The binder covers a mixed surface on its target, a flavoprotein domain-containing protein from Planctomycetota: a helix offering leucine, tryptophan and arginine side chains, neighbouring strands that present glutamines, and a rim of charged loops. The binder is a nanobody (VHH) that meets this surface with all three CDR loops.

Target sequence: MVQLKVSDMTSKTSQNTSNSNTWQDRQVLVAVTGGIACYKACTLVSRLAQQGAQVRVVMTSSATQFVTPLTFQSLSNQAVHTSLWEAMDRPDAQHIGLARWAELVIIAPATANMIAKAANGICDDLVSTVLNATPQTTPVVFAPAMNADMWANPVTQRNVQTVQELLHWQMVGPEEGWQACRTLGAGRMSEPETILIQAEQVLTQK

Starting nanobody: QVQLVESGGGLVQPGRSLRLSCAASGYDFSESKMAWYRQAPGKQRELVASIFSGGRTNYADSVKGRFTISRDNGKNTVYLQMNSLKPEDTAVYYCNVELYDYWGQGTQVTVSS

Computed backbone of the complex, before any changes:
């Protein structure tokens, strides 16, 4: 009798959660821009990947100072993109390819700097260039993260309004800091769970 | 190295059908978005149809209801079924890997009586 490996135990896969497995085989680009909230983006990427999404991560140079690209590569099981130009065996550093590949873009954290670049058409790094090249028909969810003085800055608020009105980006948060608290700093990034709920609504509803 | 080889083009009469194929190699096909574009003489290259790795599709308005894009991840192949062909469909048809922005050499489709 040939010995067989016990490598495929038949298991019942739940195919019907509260929203069906919305994330299975979805092509999600997560843009990670600089700030302490980058650690929360790790949870976001992990949960997307665990739910069957194909996740690719693009990082600003500043973001790599908070979380290494290797961390995101491990969580997504995909190469992480940090450079506008890269001599590689594969041409996956091309910004147009990343922008066209995505069926959803999540920007978490979205810094005041990145929101300003997007609002004004500045494309001087990989992330800003990918965002600029993203088709208008591709849904974009962004989660702002910055200190309270930056969030209160009227120029920041104009840029936030611009990306929502002109680019149709969907904002998540910042959490309760602005709505709930006169004594707390505003601009804290929404929790990964909140971002995922909004992103799921964007994918499944008009 | 990414390679895309289109086939199935030809000369057909209006109202007839063609099926284009694109065999892909040199990358992880199962995780890619694939697309068909076309370029008629003197015109810009335009998107015809695209298909995400999970099977979701998108079509140009000019081909909706007549063309169907599909993929076979087991054969690393993407297809374009073109029904009810019109003279306006005459073009070179190109297969594209969206993530890498690689293009095949193209296959000519000519719809003429």
């Amino acid at each position: 009798m040939v010995q067989l490996k016990v490598s495929d135990m038949t298991s019942k896969t739940s195919q019907n959660t509260s929203n069906s497995n919305t994330w299975q085989d979805r092509q999600v680009l997560v843009a990670v821009t600089g700030g302490i909230a980058c650690y929360k983006a790790c949870t976001l990427v992990s949960r997307l990947a665990q739910q069957g999404a194909q996740v690719r991560v693009v990082m600003t140079s500043s973001a790599t100072q908070f979380v290494t690209p290797l961390t995101f590569q491990s969580l997504s099981n995909q190469a992480v993109h940090t450079s506008l130009w890269e001599a590689m065996d594969r041409p996956d550093a091309q910004h147009i390819g990343l922008a066209r590949w995505a069926e959803l873009v999540i920007i978490a954290p979205a810094t005041a700097n990145m929101i300003a670049k997007a609002a004004n058409g500045i494309c001087d790094d990989l992330v800003s260039t990918v965002l600029n090249a993203t088709p208008q028909t591709t849904p974009v969810v962004f989660a702002p993260a910055m200190n309270a003085d930056m969030w209160a800055n009227p120029v920041t608020q104009r840029n936030v309004q611009t990306v929502q009105e002109l680019l149709h980006w969907q904002m998540v948060g910042p959490e309760e800091g602005w709505q709930a608290c006169r004594t707390l700093g505003a601009g804290r990034m929404s929790e990964p769970e909140t971002i995922l709920i909004q992103a799921e609504q964007v994918l499944t509803q008009k | 190295q990414v390679q895309l080889v289109e086939s199935g083009g030809g000369l057909v009469q209006p109202g007839r059908s063609l099926r284009l194929s694109c065999a892909a190699s040199g990358y992880d096909f199962s995780e890619s978005k694939m697309a068909w574009y076309r370029q008629a003489p003197g015109k810009q290259r335009e998107l015809v149809a695209s298909i995400f790795s999970g099977g979701r599709t998108n079509y140009a308005d000019s081909v909706k209801g007549r063309f169907t894009i599909s993929r076979d991840n087991g054969k690393n192949t993407v297809y374009l079924q073109m029904n009810s062909l019109k003279p306006e469909d005459t073009a070179v048809y190109y297969c594209n890997v969206e993530l890498y922005d690689y293009w095949g050499q193209g296959t000519q489709v000519t719809v003429s009586s």

Every structure and every effect on binding described here comes from computation, with no laboratory measurement behind it. Residues are numbered sequentially along each chain, without an antibody numbering scheme. Each round makes one mutation in the incumbent, the best design so far, and compares the two.

## Round 1: E98D

Binder E98, in CDR3, lies against target R100 and forms a salt bridge with it. E98D keeps the charge and removes one methylene. Computed binding goes down, and the variant cannot be placed reliably on the target. Charge alone seems insufficient, and the reach of glutamate probably matters.

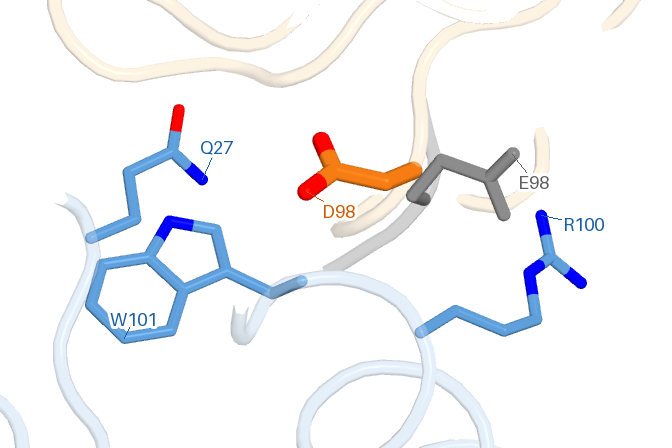
E98D, with the old side chain in gray, the new one in orange and target Q27, R100 and W101 in blue. These views use one predicted model apiece and draw its polar contacts as dashes; the discussion ignores those that don't recur across predictions.

## Round 2: F52P

In CDR2, the ring of F52 rests on target Q27 and E103. With proline in its place, the design ranks far worse. No dependable binding mode emerges. Proline removes a broad packing surface and constrains the backbone, and either could be responsible.

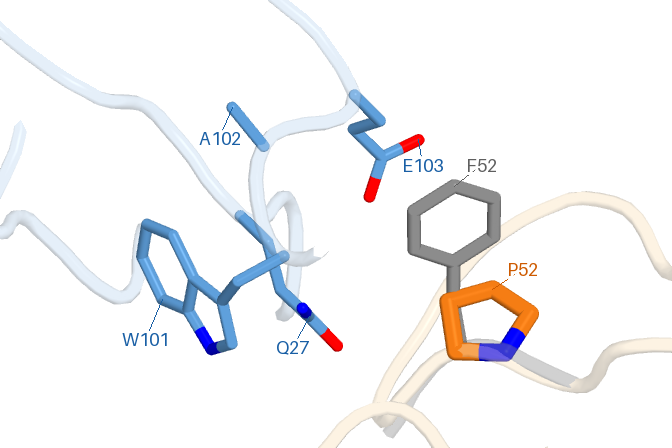
F52P laid onto the incumbent's pose, beside target Q27, W101, A102 and E103.

## Round 3: F52Q

F52Q exchanges the same ring, over target Q27 and E103, for a flexible amide. The mutation is predicted to diminish binding greatly, and the complex is again uncertain. Although these target neighbours are polar, their carbon stems may be better served by a flat nonpolar face than by another polar group.

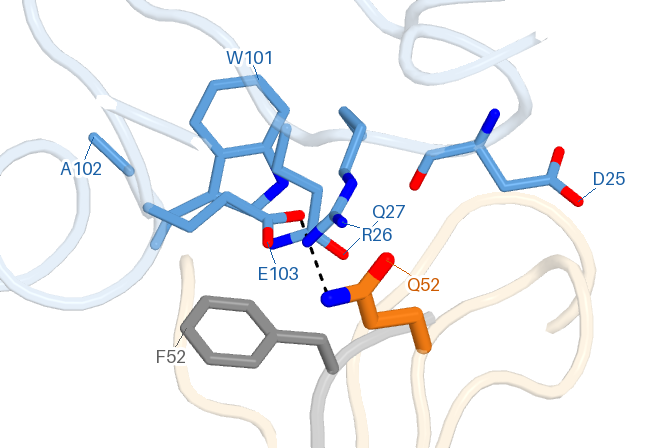
F52Q among target residues including R26, Q27, W101 and E103.

## Round 4: Y102R

Binder Y102, at the end of CDR3, leans on target P91. Y102R substitutes a long, positively charged side chain. The variant scores above the incumbent and replaces it. The arginine gives up the proline contact and forms a salt bridge with target D89, which plausibly outweighs the nearby like charge of target R90.

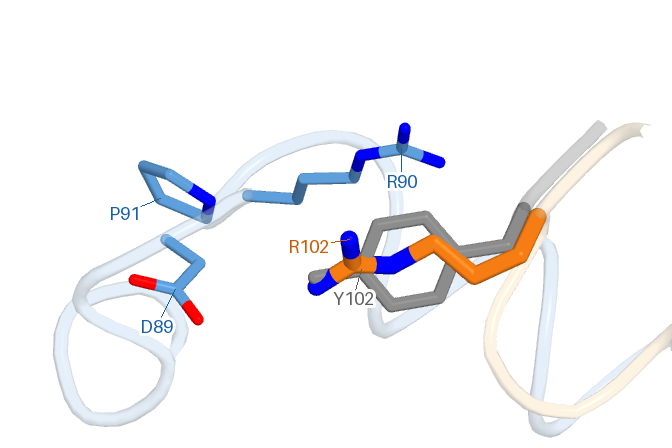
Y102R beside target D89, R90 and P91.

## Round 5: R56K

Binder R56, in CDR2, pairs with target E103, donates a hydrogen bond to the backbone of target D25 and lies against the like-charged target R26. R56K leaves computed binding essentially level, so arginine stays. Lysine retains only packing with E103, while binder F52 gains contact with target A102. The lost polar bonds may be offset by less repulsion from R26.

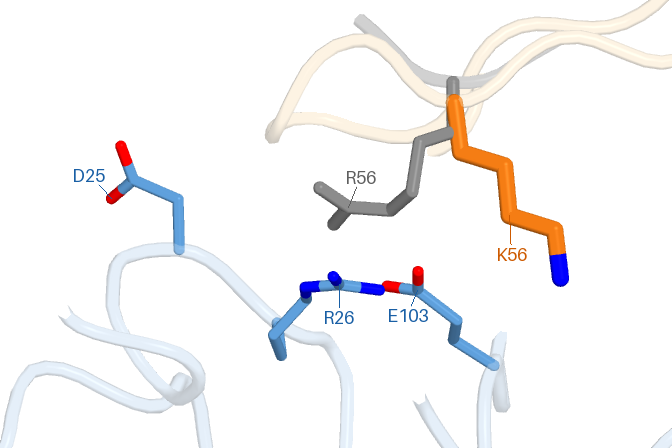
R56K with target D25, R26 and E103.

## Round 6: G54R

G54 in CDR2 only grazes target D25, and G54R puts a large cation near that acid. Computed binding falls steeply, with no trustworthy arrangement of the two proteins. The site may lack room, or the loop may need a backbone shape that glycine adopts most easily.

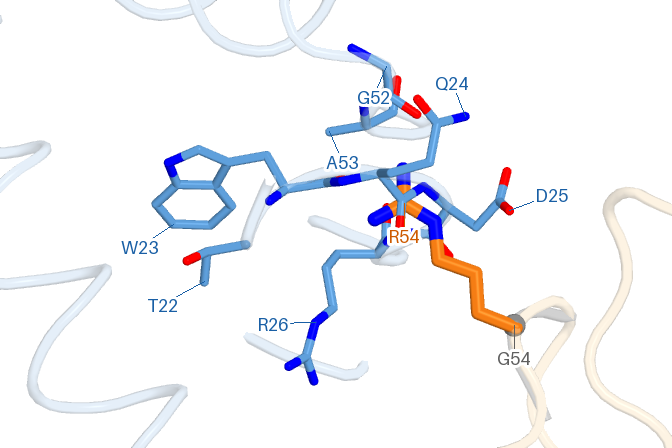
G54R superimposed on the incumbent's pose, near target W23, Q24, D25 and R26.

## Round 7: L99A

L99 in CDR3 nestles against target R56, L98 and W101. Trimmed to alanine, it yields a design that scores far below the incumbent. The model settles on no clear pose. A methyl group probably covers too little of this largely nonpolar patch.

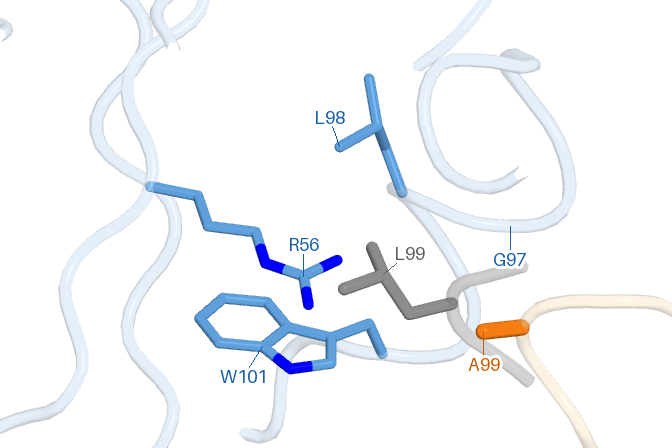
L99A facing target R56, G97, L98 and W101.

## Round 8: K33L

K33 in CDR1 makes a hydrogen bond to the backbone of target R100. K33L introduces a branched hydrocarbon, and the design ranks much worse. Its placement is unreliable, but a leucine side chain cannot donate that hydrogen bond, which is a likely cause.

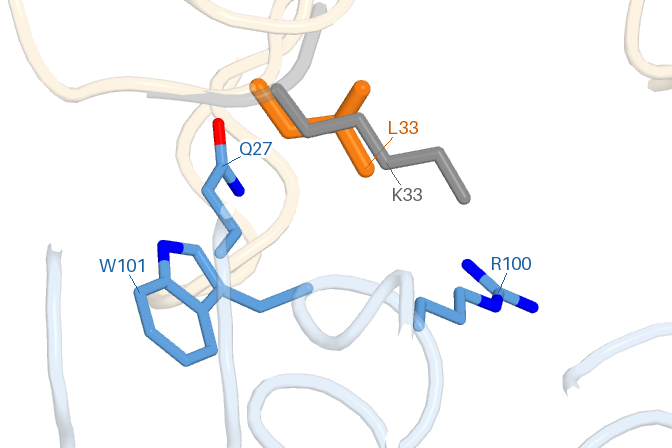
K33L near target Q27, R100 and W101.

## Round 9: G54K

G54K places lysine where the binder's glycine brushes target D25. A large drop in binding is predicted, and no convincing complex forms in the model. Lysine's slimmer tip brings no rescue relative to arginine, consistent with a need for little bulk or for glycine's backbone freedom.

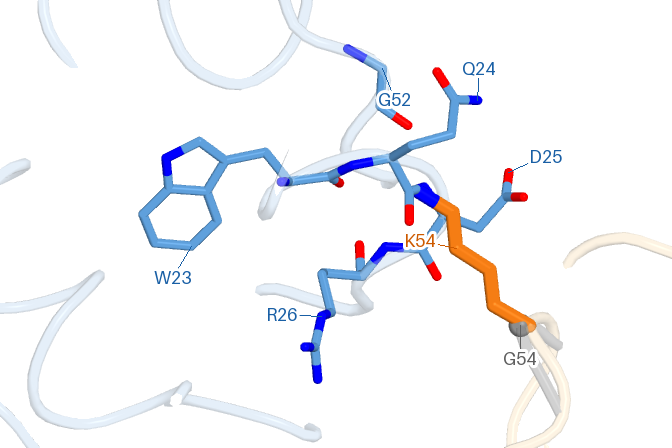
G54K laid onto the incumbent's pose, by target W23, Q24, D25 and R26.

## Round 10: L99F

L99F enlarges the binder leucine that sits on target R56, L98 and W101 into an aromatic residue. The variant ranks worse. Phenylalanine touches the same three residues, so the contacts do not explain the loss; its rigid ring may simply fit less well.

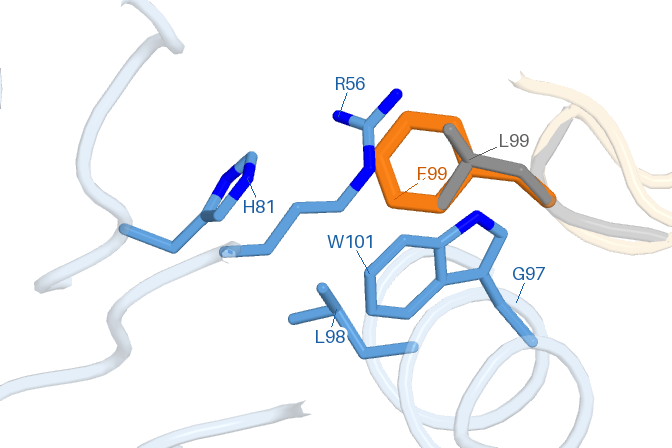
L99F with target R56, H81, L98 and W101.

## Round 11: D101Q

In the incumbent, CDR3 residue D101 holds target R90 through a salt bridge and a backbone hydrogen bond, and touches target A93. D101Q makes it longer and neutral. This is predicted to boost binding, and the mutation joins Y102R in a new incumbent.

Glutamine lies against A93 and I96 on the target helix. The bonds to R90 disappear, as does the salt bridge between binder E98 and target R100. Added packing, and the lower cost of shielding an amide from water compared with a carboxylate, may more than repay these losses.

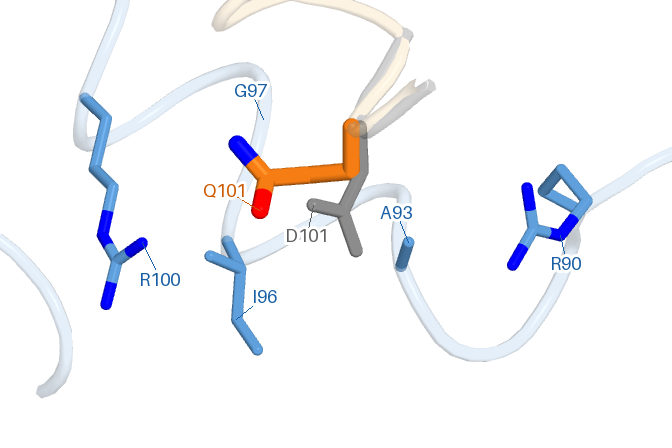
D101Q alongside target R90, A93, I96 and R100.

## Round 12: L99N

Binder L99 still contacts target R56, L98 and W101, and L99N swaps it for a polar residue of similar shape. The design scores below the incumbent. Asparagine keeps only W101. Binder S53 gains a hydrogen bond to the backbone of target D25, and binder E98 regains its salt bridge to target R100, but these apparently cannot replace the nonpolar packing.

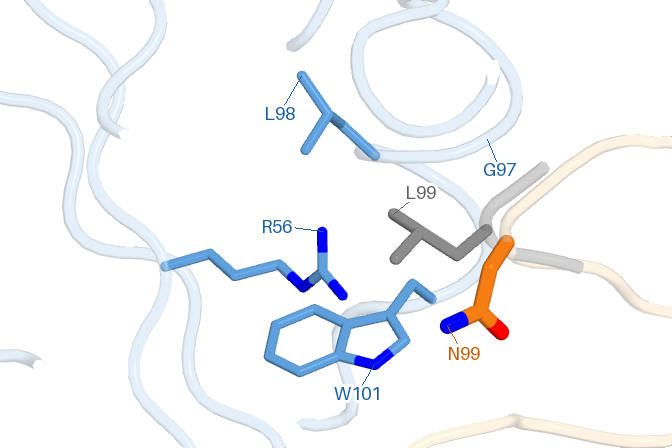
L99N opposite target R56, G97, L98 and W101.

## Round 13: L99G

L99G deletes the binder side chain that spans target R56, L98 and W101. Computed binding goes down sharply, leaving the docking in doubt. Glycine presumably leaves the patch uncovered and may also loosen CDR3.

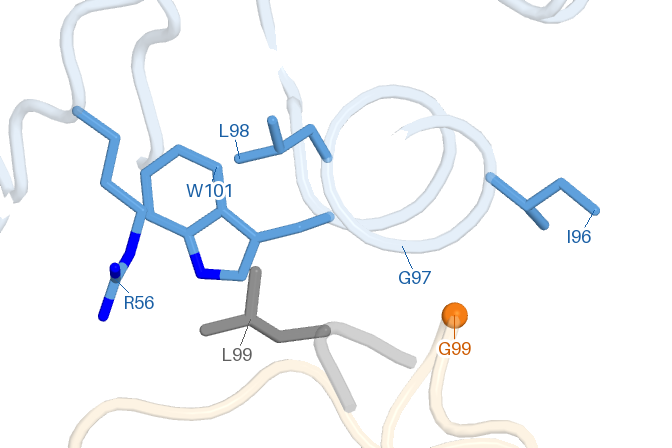
L99G overlaid on the incumbent's pose, with target R56, I96, L98 and W101.

## Round 14: K33I

Binder K33 now rests on target W101 as well as bonding to the backbone of target R100. With isoleucine here, the design scores far below the incumbent and has no well-defined pose. Like leucine, isoleucine supplies hydrocarbon without lysine's reach or amino group, suggesting that one or both are needed.

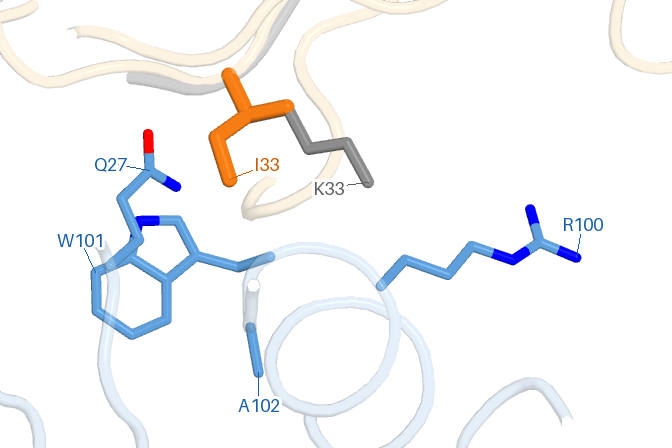
K33I near target Q27, R100, W101 and A102.

## Round 15: L99A

L99A again shortens the binder leucine lying on target R56, L98 and W101, this time with D101Q present. The variant ranks far worse. Here a pose is obtained, in which alanine reaches only W101 and binder Y100 gains contact with target P91 and D92. That added packing seems a poor substitute for the leucine's.

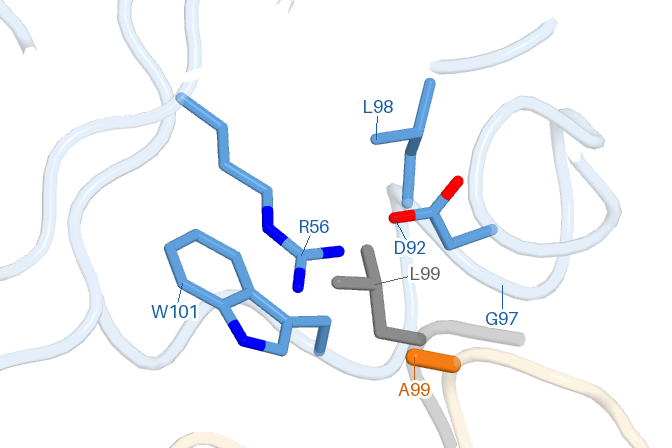
L99A with target R56, D92, L98 and W101.

## Round 16: S30N

S30 in CDR1 makes only glancing contact with target Q54. S30N installs a larger polar side chain, predicted binding hardly moves, and serine is kept. The variant shows a backbone hydrogen bond to Q54, but serine makes one in the starting design too, so asparagine probably adds little.

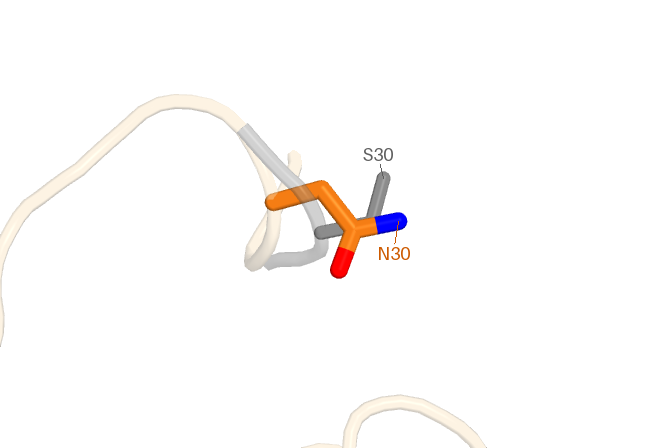
S30N, with no target residue close enough to be drawn.

## What the target wants

The best design carries D101Q and Y102R. It ranks far better than the start, and its interface is predicted with moderate confidence.

Final nanobody: QVQLVESGGGLVQPGRSLRLSCAASGYDFSESKMAWYRQAPGKQRELVASIFSGGRTNYADSVKGRFTISRDNGKNTVYLQMNSLKPEDTAVYYCNVELYQRWGQGTQVTVSS

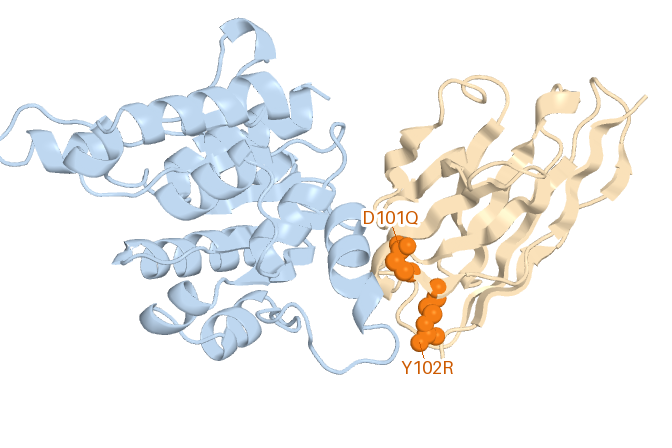
The final complex, with the target in pale blue, the binder in pale orange and the side chains changed by D101Q and Y102R as orange spheres.

The predictions favor a binder built around leucine at 99 on target R56, L98 and W101; phenylalanine at 52 across target Q27 and E103; and lysine at 33 reaching the backbone of target R100. Glutamate is preferred to aspartate at binder 98, although in the final model it only lies against R100. Hydrogen bonds from binder E31 to target Q78, S53 to target Q27 and Q54, and framework Y37 to target R100 complete the modelled interface, but no mutation tests them.

The predicted gains lie at the end of CDR3: neutral glutamine at binder 101 against target A93 and I96, and arginine at binder 102 beside the charged target loop. That arginine's salt bridge to target D89 is absent from the final model, so the reason for its benefit remains uncertain. Binder position 56 tolerates lysine and position 30 asparagine, without gain.

The predictions disfavor smaller, polar or aromatic replacements for binder L99, proline or glutamine at 52, branched hydrocarbons at 33, and long cations in place of G54. On this surface, a side chain's fit appears to be a better guide than the promise of another charge pair.